# Single edits in a minibinder against a Marinococcus bacteriophage protein

The target, a bacteriophage protein from Marinococcus: MPIYCKRLHKKADTDDGYRIFVEKEWPNEVEEVRADIHEWVDGVAPSKELQKALDEEPKKFDSFKEAYKAELEQDELKREELQRLKEIVRMQDKDVTLVFSSEDVKRNHAWVLKEILDQQPAHPKE

The starting binder, 74 residues long: MKMTDKEKMKLAKKLGKIVGKLRKKELRKMKGMSEKRIKKYESSAEKQAFVALKNMTVEELLKEARKIEGKKLN

Folding the sequences together gives this model.
């Protein structure tokens, strides 16, 4: 099953399939009544420290990726939330779109999550 | 009666907060539960409830509101 990444600010499309919001907070500039999400898995979002580091030096995205993967493995709460995200994705029989709010459409944590999810089996009875 | 989309959204947010507080109350009864973990689970429960509630019809939402507010009184 393909997994996509799409900015919350872009209009939802039926081709997005199951839309999973992966930010800690809802952005002020997007009205909640207009956003069409099916799940909110806020606990996978990077720490404030790590997000700030990426915001200040986007060119260090490779370093961000490694640090974020370490957070997801080492932080007990993030590990639990990642497992919840994996379970939600495994239960879908249609496309999944990870929805993020950052302005940089490629250098963000949603793309790291996509990489992680692309490595897991598509169905529970594999 | 009838609800606007804004009124529906406001109710869904209110109910989501109640669900989060109910979860926090349950977690505080458990031994060894850290404040960090309680806050995380409260926030997640609130957000998950909000998403589910905002996606209901008005009729479904009003039915769920009665259930959630009944639990709050316990």
């Amino acid at each position: 099953m393909p997994i996509y990444c799409k900015r919350l600010h872009k209009k939802a499309d039926t081709d997005d399939g199951y839309r999973i919001f992966v930010e800690k907070e809802w952005p002020n500039e997007v009205e909640e009544v207009r956003a069409d999400i099916h799940e909110w898995v806020d606990g996978v979002a990077p720490s404030k420290e790590l997000q700030k580091a990426l915001d200040e030096e986007p060119k260090k995205f490779d370093s961000f990726k490694e640090a974020y993967k370490a957070e997801l493995e080492q932080d007990e709460l993030k590990r639990e939330e990642l497992q919840r995200l994996k379970e939600i994705v495994r239960m879908q029989d249609k496309d999944v779109t990870l929805v993020f709010s950052s302005e940089d459409v490629k250098r963000n944590h949603a793309w790291v999550l996509k990489e992680i999810l692309d490595q897991q089996p598509a169905h529970p009875k594999e | 009666m009838k609800m606007t989309d804004k009124e529906k959204m406001k109710l869904a947010k209110k109910l989501g907060k109640i669900v989060g507080k109910l979860r926090k109350k349950e977690l505080r009864k458990m031994k060894g539960m850290s404040e960090k973990r309680i806050k995380k689970y409260e926030s997640s429960a609130e957000k998950q409830a909000f998403v589910a509630l905002k996606n209901m019809t008005v009729e479904e939402l009003l039915k769920e509101a009665r259930k959630i507010e009944g639990k709050k009184l316990n």

On one side of the site, target loops present W26, I37, H38 and W40, bordered by E31 and E32. On the other, the target's acidic D42, D75, E76, E80 and E81 accompany L77 and R84. The binder lays helix 2 across both regions, while helix 1 meets the target loop around E32 and V33. Every structure and outcome here reflects how a prediction model sees the interface, and none is a laboratory result. Each variant is compared with the template, meaning the best design so far.

1. F50I changes a phenylalanine in binder helix 2 that rests against target E32 and W40. Following this edit, predicted binding is greatly reduced. The variant has no reliable placement on the target, perhaps because a shorter, branched side chain cannot replace a flat ring beside the tryptophan.

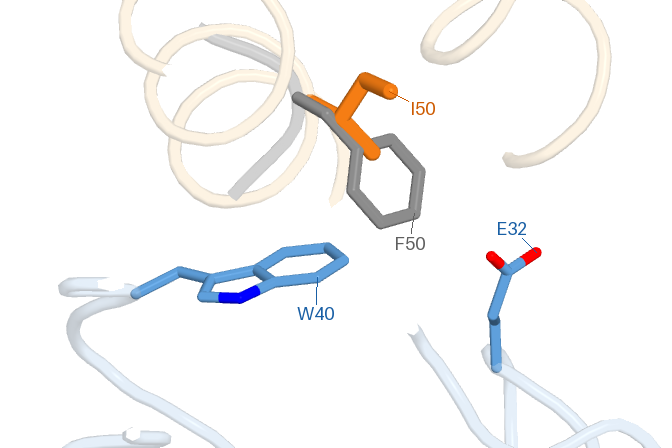
F50I laid onto the template's pose near target E32 and W40, with the old side chain gray, the new one orange and target residues blue. Only one of the repeated predictions is pictured each time, with dashes for its possible hydrogen bonds; the discussion ignores those that don't recur across predictions.

2. F50V puts valine in place of the same ring, against target E32 and W40. In a word, the prediction is worse, and by a wide margin. Again no convincing complex emerges. Valine and isoleucine are both hydrophobic, so that property alone seems insufficient here, and their beta branching may also suit the helix poorly.

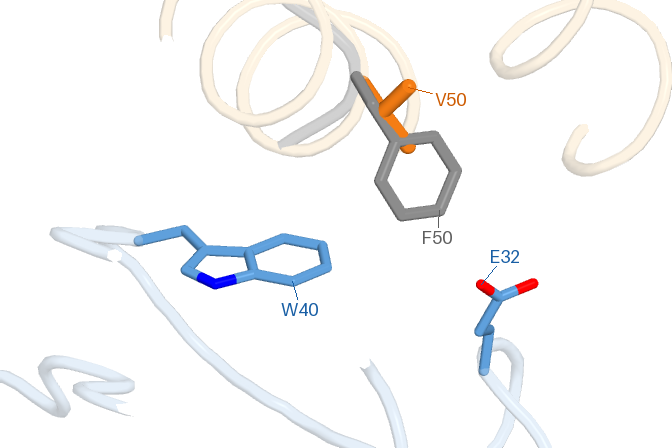
F50V laid onto the template's pose, with target E32 and W40.

3. K47R edits a helix 2 lysine that lies against target W40, forms a salt bridge with target D42 and hydrogen bonds to the backbone of target K24. With this edit, the complex is expected to form less readily. Arginine keeps all those contacts, but binder S44 loses its hydrogen bond to target D42. The broader guanidinium group may disturb its neighbour one helical turn away.

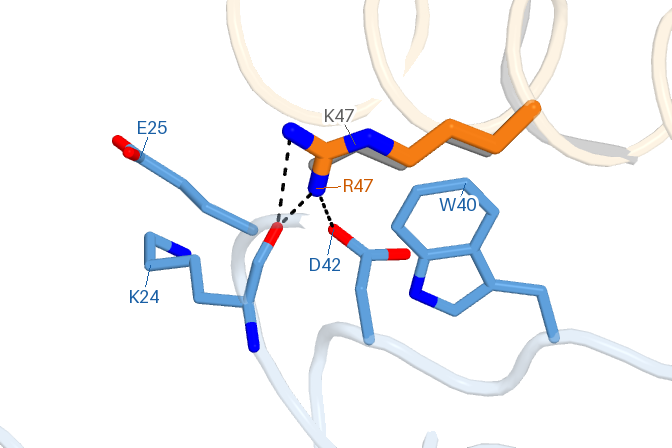
K47R with target K24, E25, W40 and D42.

4. M9K replaces a helix 1 methionine that touches target E32 and V33. In this variant, predicted recognition of the target is far poorer. There is no dependable pose to inspect. The nearby glutamates might seem to invite a lysine, but the position probably needs nonpolar packing more than a complementary charge.

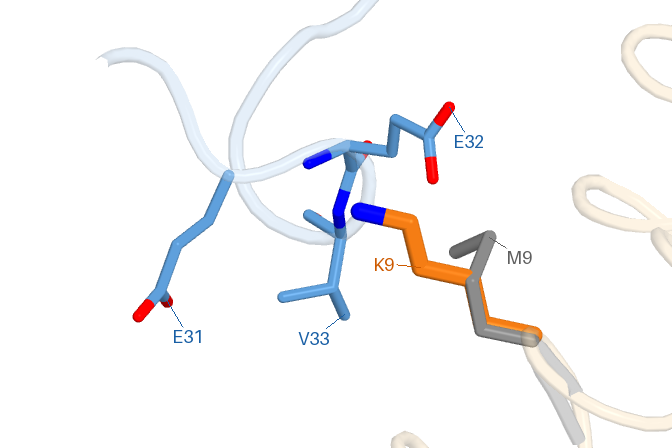
M9K laid onto the template's pose, with target E31, E32 and V33.

5. V51R changes the helix 2 valine nestled against target I37, H38 and W40. After this edit, modelled binding falls sharply. The binder finds no well-defined position, plausibly because a long, charged side chain cannot fit where a small hydrophobic one sits.

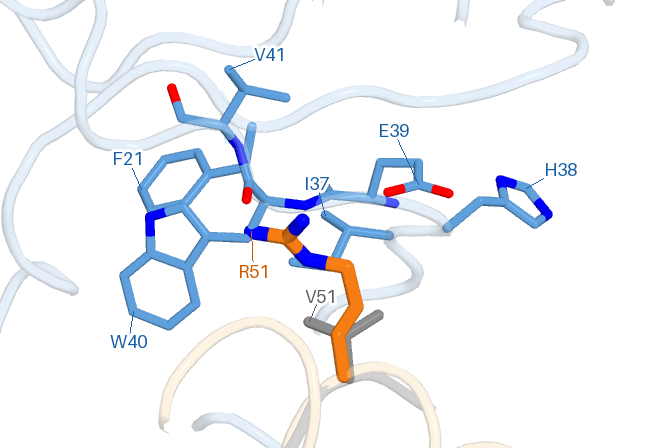
V51R laid onto the template's pose, with target F21 and I37 through V41.

6. S44R replaces the helix 2 serine that hydrogen bonds to target D42. The computed verdict is better, and this variant becomes the template. Arginine forms a salt bridge with target E81 and lies along target R84, gains that seem to outweigh the nearby like charge. Elsewhere, binder M9 and F50 pick up target W26, and binder K40 pairs with target E80. Binder M9 leaves target V33, and binder K13 leaves target E32.

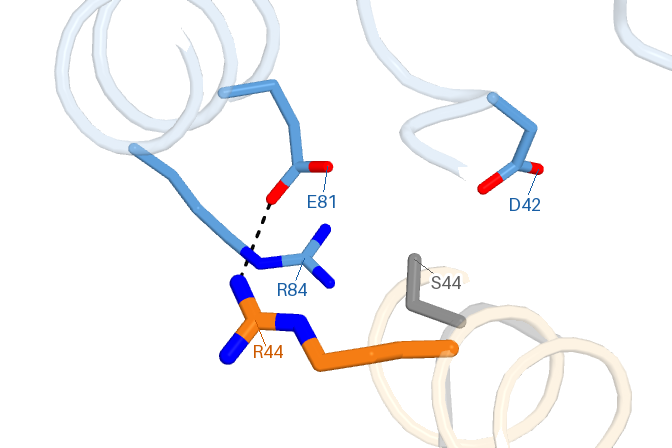
S44R with target D42, E81 and R84.

7. M9K is now made in the S44R template, where the methionine contacts target W26. The complex is predicted to form far less readily. As before, the binder cannot be placed with confidence. The same result in both backgrounds strengthens the case for a nonpolar side chain against this loop.

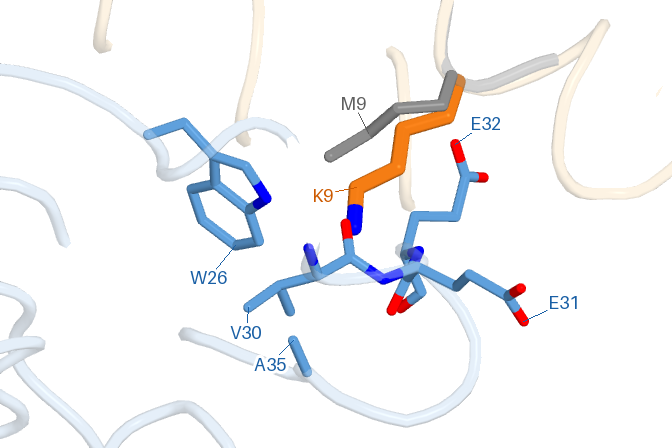
M9K laid onto the template's pose, with target W26, V30, E31, E32 and A35.

8. F50W enlarges the helix 2 ring that now touches target W26 and W40. Predicted recognition is intact, at about the same level, and the template keeps F50. The indole retains both tryptophans and also reaches target E32 and A35. Binder M9 and K54 lose target W26, while helix 1 regains target E32 and V33. There appears to be room for a larger aromatic, with gains and losses roughly cancelling.

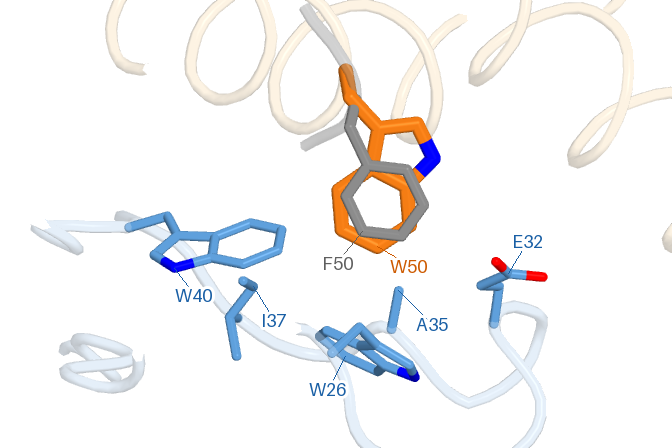
F50W with target W26, E32, A35, I37 and W40.

9. R37H edits the helix 2 arginine that forms salt bridges with target E76 and E80. Following the edit, predicted binding is much weaker. No trustworthy pose remains. Histidine is shorter and mostly neutral, so it probably lacks both the reach and the charge to hold these glutamates.

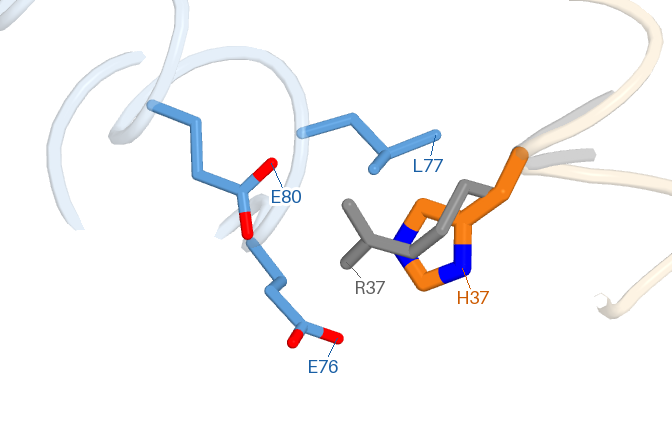
R37H laid onto the template's pose, with target E76, L77 and E80.

10. F50H substitutes an imidazole for the binder's phenyl ring against target W26 and W40. In short, the prediction is much worse. The variant has no settled position on the target. Taken with isoleucine, valine and tryptophan, this suggests that position 50 needs a ring that is both sizeable and hydrophobic.

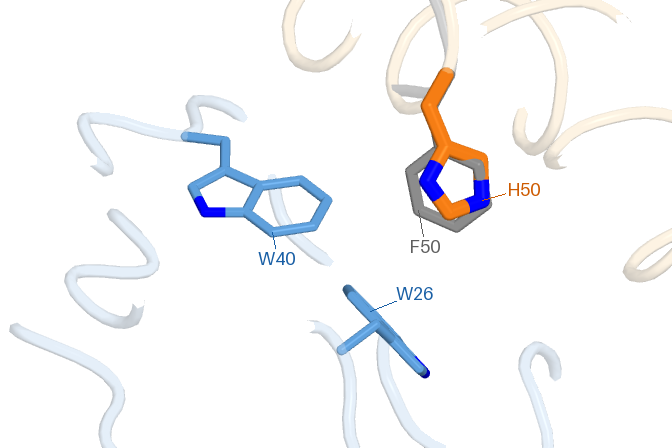
F50H laid onto the template's pose, with target W26 and W40.

11. R44Y replaces the helix 2 arginine that pairs with target E81 and leans on target R84. With tyrosine there, the complex is expected to form much less readily. Contact with target R84 survives, but the salt bridge goes. That loss likely contributes, and the rigid ring may fit less well than a flexible chain.

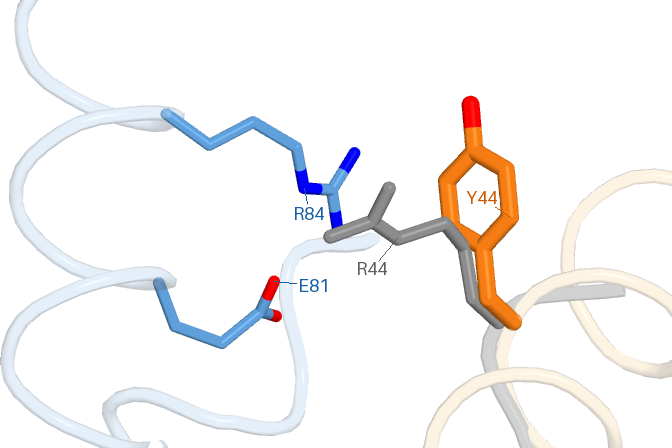
R44Y with target E81 and R84.

12. K40R changes a helix 2 lysine that lies over target L77 and E81 and forms salt bridges with target E80 and E81. Modelled recognition improves, and the template becomes S44R+K40R. The arginine pairs with target D42 instead, while touching target G43, L77 and E81. Binder R37 gains target L77, binder M9 regains target V33, and binder K13 again pairs with target E32. The benefit may come from a better division of the acidic partners, since binder R44 already engages target E81.

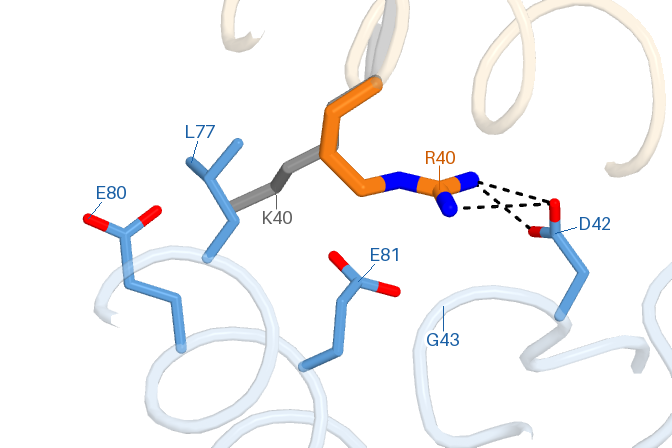
K40R with target D42, G43, L77, E80 and E81.

13. K54M replaces a lysine late in helix 2 that hydrogen bonds to the backbone of target A35. Following this edit, predicted binding is enhanced, making S44R+K40R+K54M the template. The methionine has no consistent target partner, so its own contacts do not explain the gain. Binder K6 now touches target E31 and binder N55 hydrogen bonds to the backbone of target I37, while binder M9 and K13 release target V33 and E32, respectively. The binder may simply settle differently against the loops.

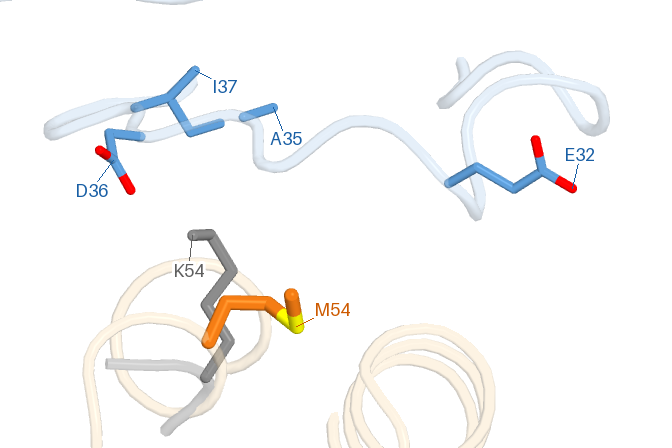
K54M with target E32, A35, D36 and I37.

14. R44E reverses the charge of the binder residue that pairs with target E81 beside target R84. In a word, the prediction is worse. Glutamate makes a salt bridge with target R84 but sits close to the like charge of target E81, and binder K47 regains its hydrogen bond to the backbone of target K24. Pairing with the acid appears to be worth more. Tyrosine suffers a larger drop, albeit in an earlier template, so charge is probably only part of the explanation.

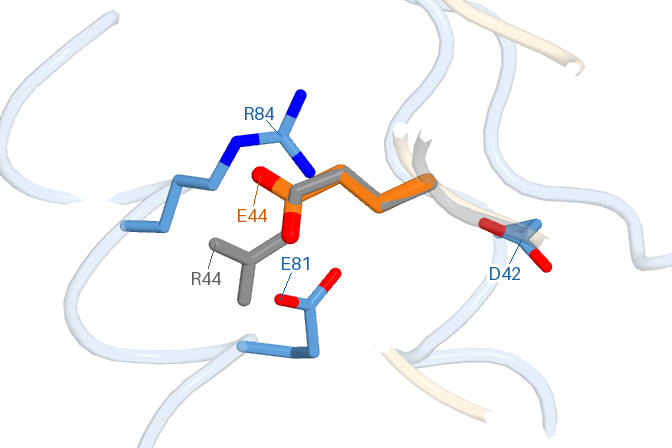
R44E with target D42, E81 and R84.

15. K13R edits a helix 1 lysine that now rests on target W26. The complex is predicted to form about as readily, and the template keeps K13. Arginine only grazes the tryptophan, which suggests that this contact contributes little.

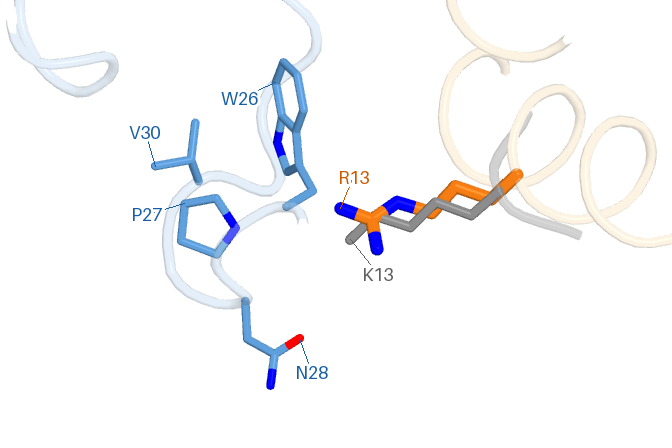
K13R with target W26, P27, N28 and V30.

16. K36P changes a lysine early in helix 2 that pairs with target D75 and touches target L77. Predicted recognition is essentially unchanged, and the template keeps K36. Proline loses the salt bridge and just brushes target L77. This pairing at the edge of the site seems dispensable, and proline is often tolerated near the start of a helix.

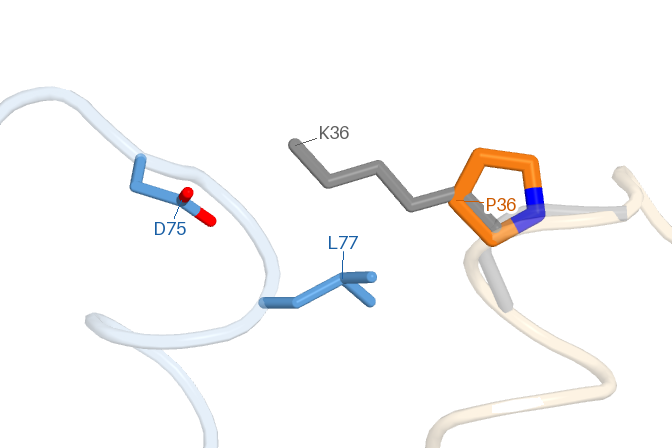
K36P with target D75 and L77.

17. R40A shortens the helix 2 arginine that pairs with target D42 and lies against target L77 and E81. After this edit, computed binding is reduced. Alanine keeps only the contact with target L77, supporting the idea that reach and positive charge both help here.

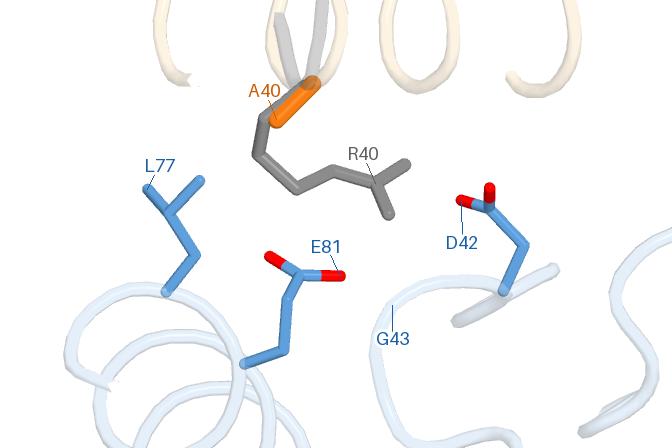
R40A with target D42, G43, L77 and E81.

The best design of the series is K40R+S44R+K54M, which has a confidently modelled interface and is predicted to bind far better than the starting binder.

Its sequence: MKMTDKEKMKLAKKLGKIVGKLRKKELRKMKGMSEKRIKRYESRAEKQAFVALMNMTVEELLKEARKIEGKKLN

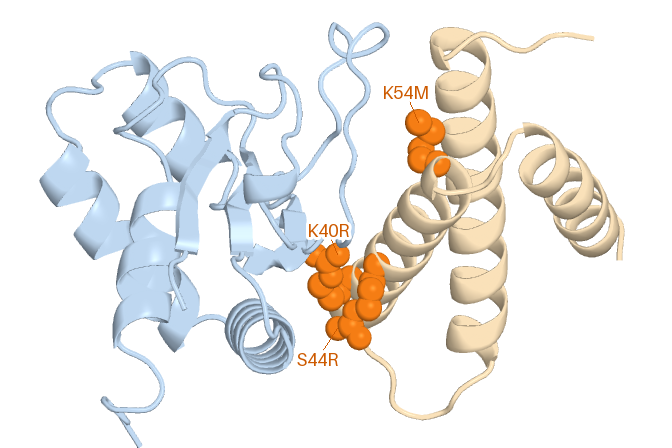
The whole final complex, with the target pale blue, the binder pale orange and the side chains that differ from the start as orange spheres.

Against the target's loops, the predictions favor well-fitted hydrophobic side chains. Binder position 50 does best with a large, nonpolar aromatic, phenylalanine or tryptophan, against target W26 and W40. Isoleucine, valine and histidine all fare much worse there. Binder V51 and M9 complete this patch, and arginine at 51 and lysine at 9 are to be avoided despite the acids nearby. Methionine is preferred to lysine at binder position 54, apparently for indirect reasons.

Against the acidic region, the predictions favor arginines along helix 2: binder R37 for target E76 and E80, binder R40 for target D42, and binder R44 for target E81. Histidine at 37, alanine at 40, and tyrosine or glutamate at 44 all weaken predicted binding. The preference for arginine depends on position, since binder residue 47 does better as lysine. Binder positions 13 and 36 tolerate the edits tried, so the modelled interface seems to rest mainly on the hydrophobic patch and this row of arginines.